The target is an ArsC family reductase from Gammaproteobacteria.

Target sequence: MITLYGISNCDTVRKSGKWLDAQGIEWTLHDYRKHGLDDALAADLLAAFGAERLINKRGTTWRQLDASEQHKITDPASAIKLMQTYPALIKRPIVHARTHGWLLGYDQLMVLSG

Starting nanobody, numbered sequentially along its chain: DVQLVESGGGLVQPGGSLRLSCAASGFTFRILLMGWFRQAPGKEREFIGAITWVSGYTFYAVSEKGRFTISRDNSKNTLYLQMNSLRPEDTAVYYCAAIVSSSSGSGLYYYWGQGTLVTVSS

Predicted structure:
């Protein structure tokens, strides 16, 4: 069982699900907006990847934040609250696999096929 | 409700190593993270790294150069910071922190130690 994390209305999440289907890998979606991004999950993601890898600074959501909001990624508590406020900031795809733990990005996701 | 007591600070020469400890004690609390921060003279407080309480994962600030290692001893409820290859710019007051998750969802709260001074000077 593989859990895919993201927002259901996202091209990257949809493409990741299609790739998993093509591999015959059973998966489920954890949609941050529907299923939540509680403090523990946010902390685990931050710990697994670090703010640099985890936060998408190239997207519209990041660019619309003012400097004080952007500075929040330098502090763990405020970074967690920022991710909870703007889940679209979180890079995709993110997967948790019992056998491999946390994976970020297509290159890491594709390890599951081999 | 968490009490944090740091130890291990002091004067060290460039290139040296130092191990900081933080003994955590207290009453009932819900710790999300424990971690280390520092504040150099004239600078803002800077995050170094943390460990998740339940999962045990460590993570470090983007600016961290890989010379510092965070660990904990669960049996002693103690957090550690191993600092290697120390440089004069590492001179700062180092703070242990516990980040506690509010059950009401009102936010995250810090509990802080008193700080321990690390001076790196020849």
């Amino acid at each position: 069982m593989i859990t895919l994390y993201g927002i259901s209305n996202c091209d990257t999440v949809r493409k990741s699900g299609k790739w998993l289907d093509a591999q015959g890998i059973e998966w489920t979606l954890h949609d941050y907006r529907k299923h939540g991004l509680d403090d523990a999950l946010a902390a685990d993601l931050l710990a697994a990847f670090g703010a640099e890898r985890l936060i998408n600074k190239r997207g519209t959501t990041w660019r619309q934040l003012d400097a004080s909001e952007q500075h929040k990624i330098t502090d763990p508590a405020s970074a967690i609250k920022l991710m909870q406020t703007y889940p679209a900031l979180i890079k995709r795809p993110i997967v948790h696999a019992r056998t491999h733990g946390w994976l970020l990005g297509y290159d890491q996701l594709m390890v599951l096929s081999g | 409700d968490v009490q944090l007591v740091e130890s291990g600070g002091g004067l060290v020469q460039p290139g040296g190593s130092l191990r900081l400890s933080c003994a955590a004690s207290g009453f009932t609390f819900r710790i999300l993270l424990m971690g280390w921060f520092r504040q150099a003279p004239g600078k803002e407080r800077e995050f170094i790294g943390a460990i998740t309480w339940v999962s045990g994962y460590t993570f470090y600030a983007v600016s961290e150069k890989g010379r510092f290692t965070i660990s904990r001893d669960n049996s002693k409820n103690t957090l550690y910071l191993q600092m290697n290859s120390l440089r004069p710019e590492d001179t700062a007051v180092y703070y242990c922190a516990a980040i506690v998750s509010s059950s009401s969802g009102s936010g995250l709260y810090y509990y802080w130690g008193q700080g321990t001074l690390v001076t790196v000077s020849s």

All structures and effects on binding here are computed predictions, not measurements.

Binder residue I99, in CDR3, rests against target P76. Is I99L likely to hurt the interaction?

Prediction: No, it should help greatly, and I99L enters the running best. L99 lies against target A77 instead. Leucine is the same size but branches farther from the backbone, which probably suits this nonpolar patch.

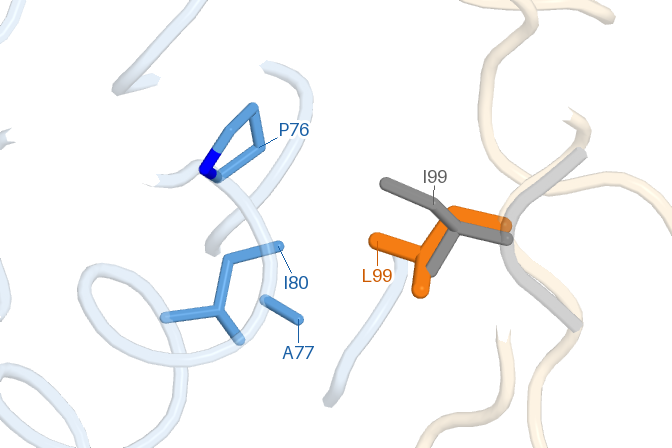
I99L, with the old side chain in gray, the new one in orange and target P76, A77 and I80 in blue. Each close-up shows one of several predicted models, with close polar atoms joined by dashes; the discussion ignores those that don't recur across predictions.

In CDR3, Y110 touches target D75 and A77, hydrogen-bonding to D75 and the A77 backbone. Would Y110W compromise the binder's hold?

Prediction: Yes, probably severely. The variant cannot be placed reliably on the target. Tryptophan is bulkier and lacks the hydroxyl, so it likely cannot reproduce those hydrogen bonds.

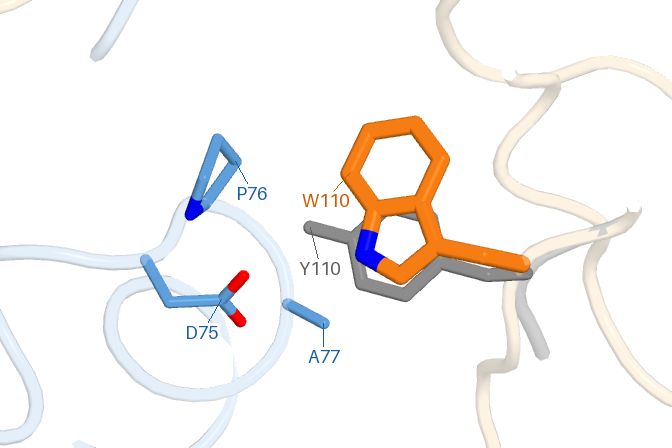
Y110W beside target D75, P76 and A77.

Would Y110F, replacing the same partner of target D75 and A77, help or hurt the interaction?

Prediction: Hurt, and badly, so Y110 stays. No dependable bound arrangement emerges. Since only the hydroxyl is removed, its hydrogen bonds appear to supply something the ring alone cannot.

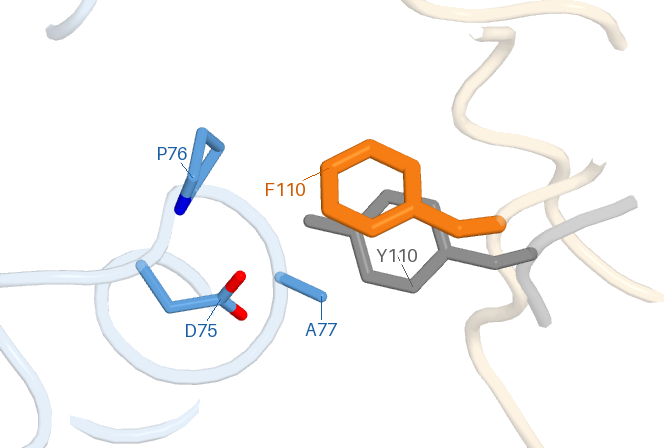
Y110F beside target D75, P76 and A77.

In CDR1, L32 lies against target D39 and A40. Relative to the running best, would L32S raise or lower binding?

Prediction: Lower it sharply, most likely. The binder's position becomes uncertain. Serine is probably too small and polar to cover this stretch of helix as leucine does.

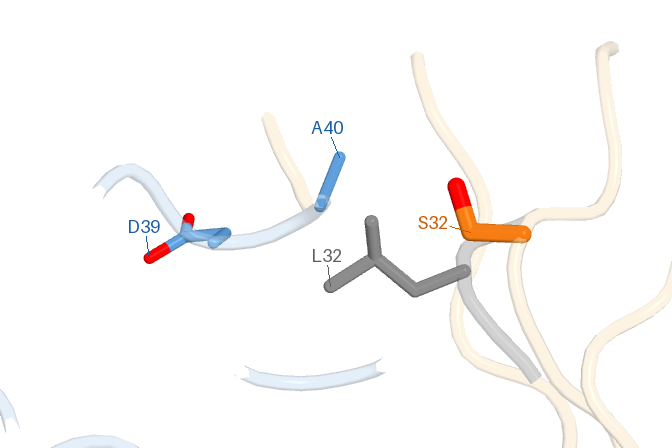
L32S laid onto the earlier design's pose, with target D39 and A40.

In CDR2, T52 only grazes target A43, D44 and A47. How would you characterise the impact of T52I on the bound state?

Prediction: The bound state is strongly destabilised, with no trustworthy placement. Isoleucine exchanges the hydroxyl for a larger nonpolar group, which may not fit so close to the target helix.

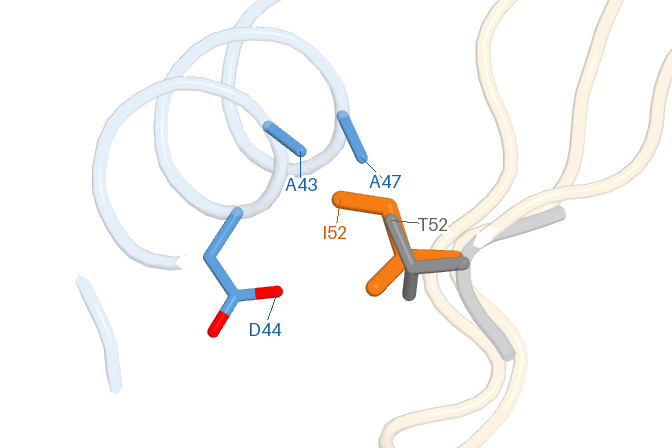
T52I laid onto the earlier design's pose, with target A43, D44 and A47.

L108, in CDR3, nestles among target D39, A77, I80 and K81. Does L108E affect how the binder binds?

Prediction: It seems to: binding weakens. The binder docks differently, with E108 forming a salt bridge to target K15. A carboxylate probably suits neither the nonpolar surface of A77 and I80 nor the acidic D39 at the original site.

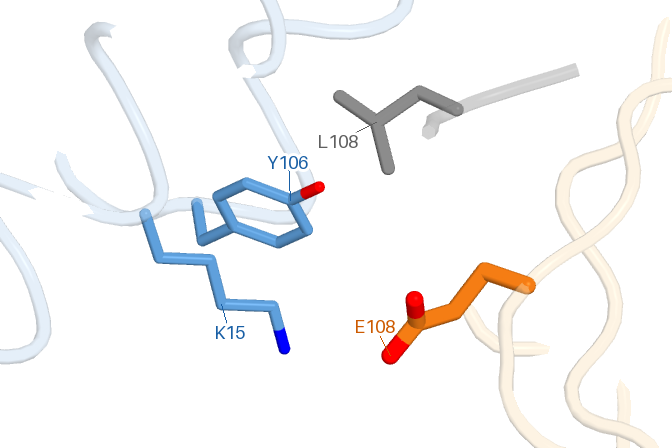
L108E with target K15 and Y106, the old binder laid onto the new pose.

This step returns to binder L32, which covers target D39 and A40. Is L32N likely to hurt the interaction?

Prediction: Yes, it likely hurts a great deal. No clear docking is found. Asparagine is close to leucine in shape, which suggests that nonpolar character matters here as well as size.

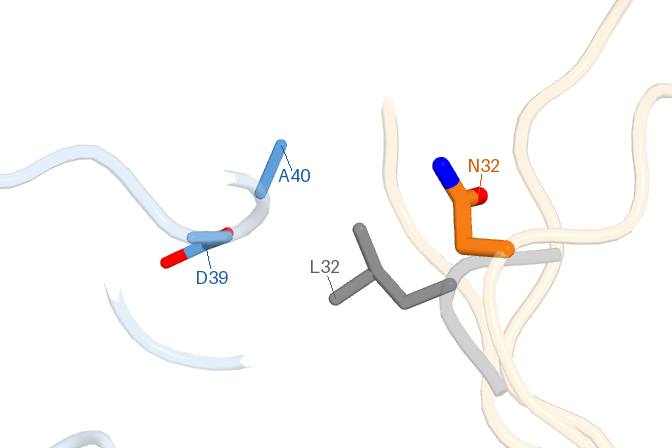
L32N laid onto the earlier design's pose, with target D39 and A40.

Binder T52 sits just within reach of target A43, D44 and A47. Would T52L compromise the hold on the target?

Prediction: Yes, probably by a wide margin. The modelled complex is too uncertain to assign contacts. Leucine fares like isoleucine, pointing to added bulk or the lost hydroxyl more than to where the side chain branches.

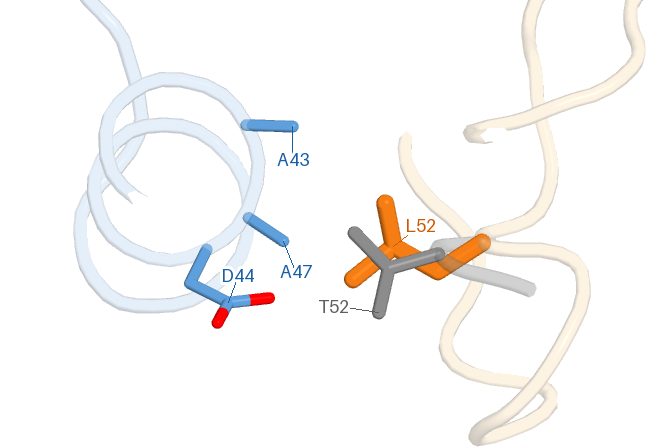
T52L beside target A43, D44 and A47.

Would L32K, which puts a positive charge where the binder's leucine meets target D39 and A40, help or hurt?

Prediction: Hurt, considerably. The binder has no well-defined position. Lysine could in principle pair with D39, but any such attraction apparently fails to make up for leucine's nonpolar packing.

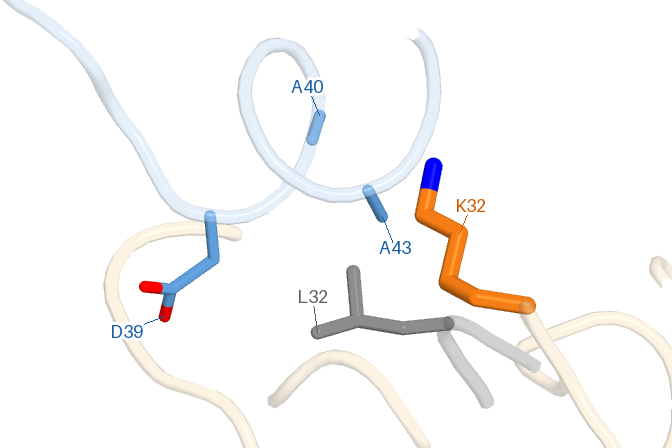
L32K beside target D39, A40 and A43.

F59, in CDR2, presses against target L46, A47 and P76. Would F59Y be expected to raise or lower binding?

Prediction: Lower it steeply, most likely. No reliable complex emerges. The ring occupies a nonpolar niche, where an added hydroxyl may be crowded or buried without a partner.

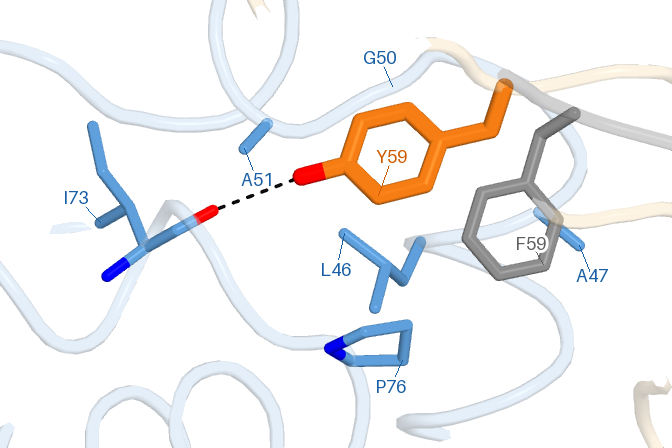
F59Y among target L46, A47, G50, A51, I73 and P76.

With binder L32 still against target D39 and A40, what impact would L32E have on the bound state?

Prediction: The bound state is greatly destabilised, and its geometry is unresolved. Glutamate probably gives up the hydrophobic contact while also repelling D39.

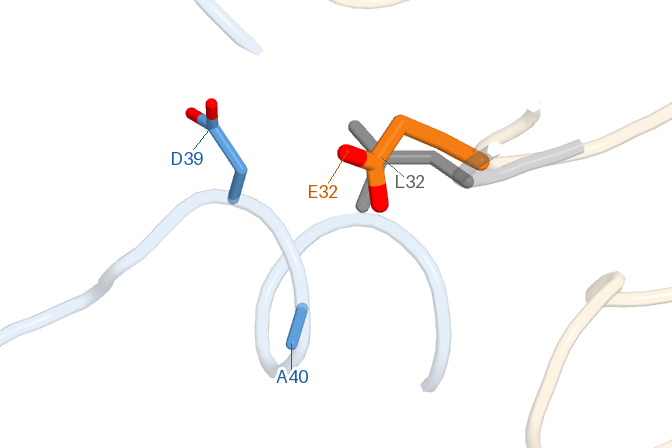
L32E beside target D39 and A40.

In the running best, Y57 of CDR2 leans on target A47 and W102. Does Y57F affect binding?

Prediction: It seems to: binding weakens. F57 meets target F49 instead, while binder L32 loses its packing against target A40, and binder S101 its packing against target D39. The rigid ring may settle in a new spot at the expense of contacts elsewhere.

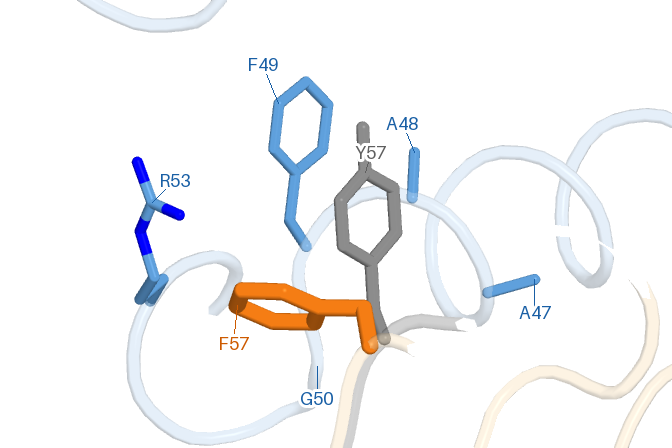
Y57F with target A47, A48, F49, G50 and R53, the old binder laid onto the new pose.

Binder L99, kept from the first step, touches target A77. Is L99Y likely to hurt the interaction?

Prediction: Yes, it likely does serious harm, so L99 stays. Where the variant would sit is unclear. A large ring with a polar tip is probably more than this space accepts.

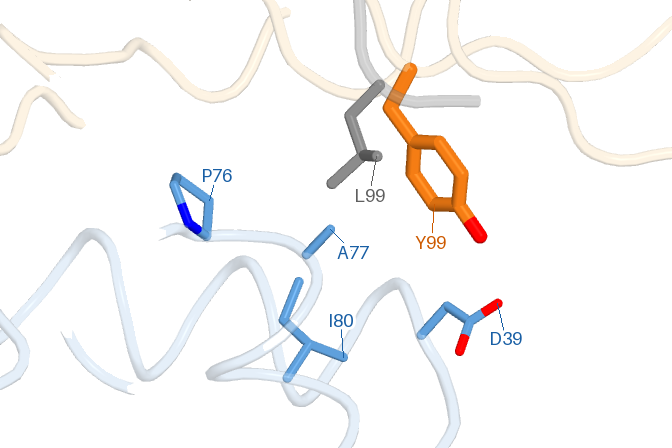
L99Y laid onto the earlier design's pose, with target D39, P76, A77 and I80.

Binder F59 spans target L46, A47 and P76. Would F59V compromise the binder's hold?

Prediction: Yes, it likely loosens it, and F59 is retained. V59 keeps only the contact with A47. Valine is nonpolar but seems too short to reach across the niche.

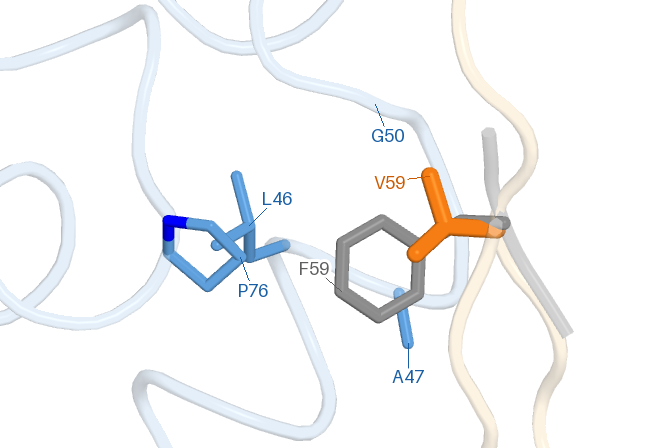
F59V beside target L46, A47, G50 and P76.

Would L32D, at the binder's contact with target D39 and A40, help or hurt the interaction?

Prediction: Hurt, heavily, with no convincing placement. Aspartate likely brings its negative charge too near D39. Every polar or charged replacement tried here fares poorly, suggesting a need for a hydrophobic side chain.

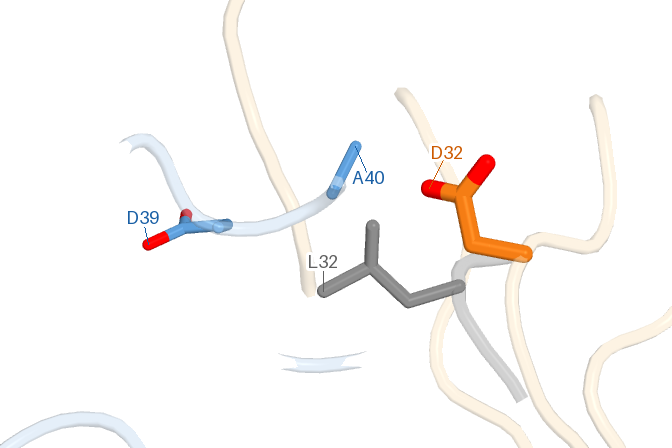
L32D laid onto the earlier design's pose, with target D39 and A40.

Binder Y57 still rests on target A47 and W102. Relative to the running best, would Y57M raise or lower binding?

Prediction: Raise it substantially, most likely, and Y57M joins I99L in the running best. M57 gives up W102 and lies along target D44, A47 and A48. Its flexible chain probably follows the shallow, alanine-rich helix face better than either aromatic ring.

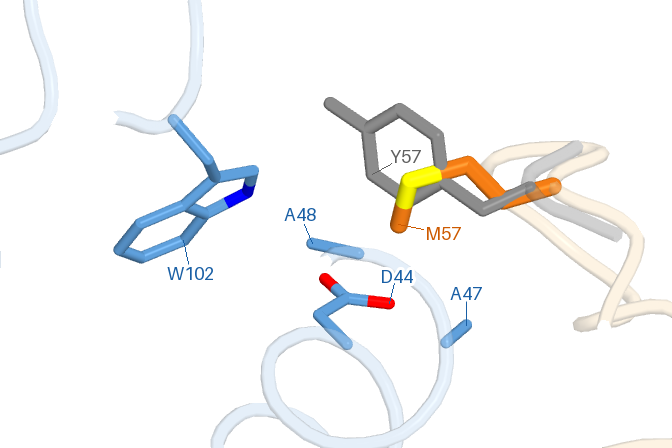
Y57M beside target D44, A47, A48 and W102.

Binder T52 lightly brushes target A43, D44 and A47. How would you characterise the impact of T52S on the bound state?

Prediction: The bound state is essentially unaltered in stability, and T52 is kept. S52 skims D44 and A47. Binder L33 gains contact with target A43 and P76, while target D44 loses its hydrogen bond from binder S55 and its contact with binder M57. These shifts may cancel, and a small hydroxyl-bearing residue seems sufficient here.

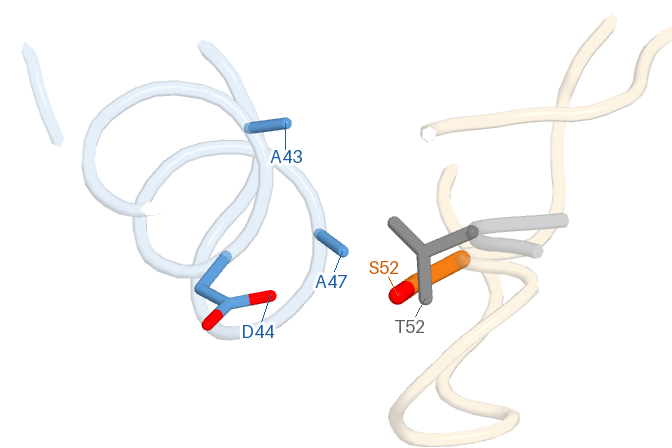
T52S beside target A43, D44 and A47.

The best design overall is I99L/Y57M, which has a confidently modelled interface and is predicted to bind far better than the start.

Final sequence: DVQLVESGGGLVQPGGSLRLSCAASGFTFRILLMGWFRQAPGKEREFIGAITWVSGMTFYAVSEKGRFTISRDNSKNTLYLQMNSLRPEDTAVYYCAALVSSSSGSGLYYYWGQGTLVTVSS

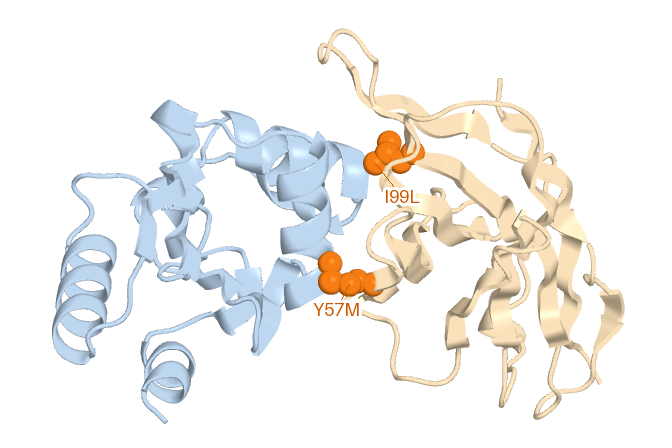
The final complex, with the target in pale blue, the binder in pale orange and the I99L/Y57M side chains as orange spheres.

Against this target, the predictions favor closely fitted nonpolar side chains on the helical surface. On the binder, that means leucine at 32 against target D39 and A40, flexible methionine at 57 along D44, A47 and A48, and phenylalanine at 59 spanning L46, A47 and P76. Leucines at binder positions 99 and 108 cover target A77, with the latter also reaching D39, I80 and K81.

Among polar contacts, they favor tyrosine at binder position 110, for its hydrogen bonds to target D75 and the A77 backbone, and a small threonine or serine at 52. Binder S55 and S101 hydrogen-bond to target D44 and D39 respectively, and framework F47 touches target P76, though no replacement tests these.

The changes to avoid in the binder, by these predictions, are polar or charged residues at 32, larger aliphatic ones at 52, aromatic rings at 57, a hydroxyl or a short side chain at 59, isoleucine or tyrosine at 99, a negative charge at 108, and loss of the hydroxyl at 110.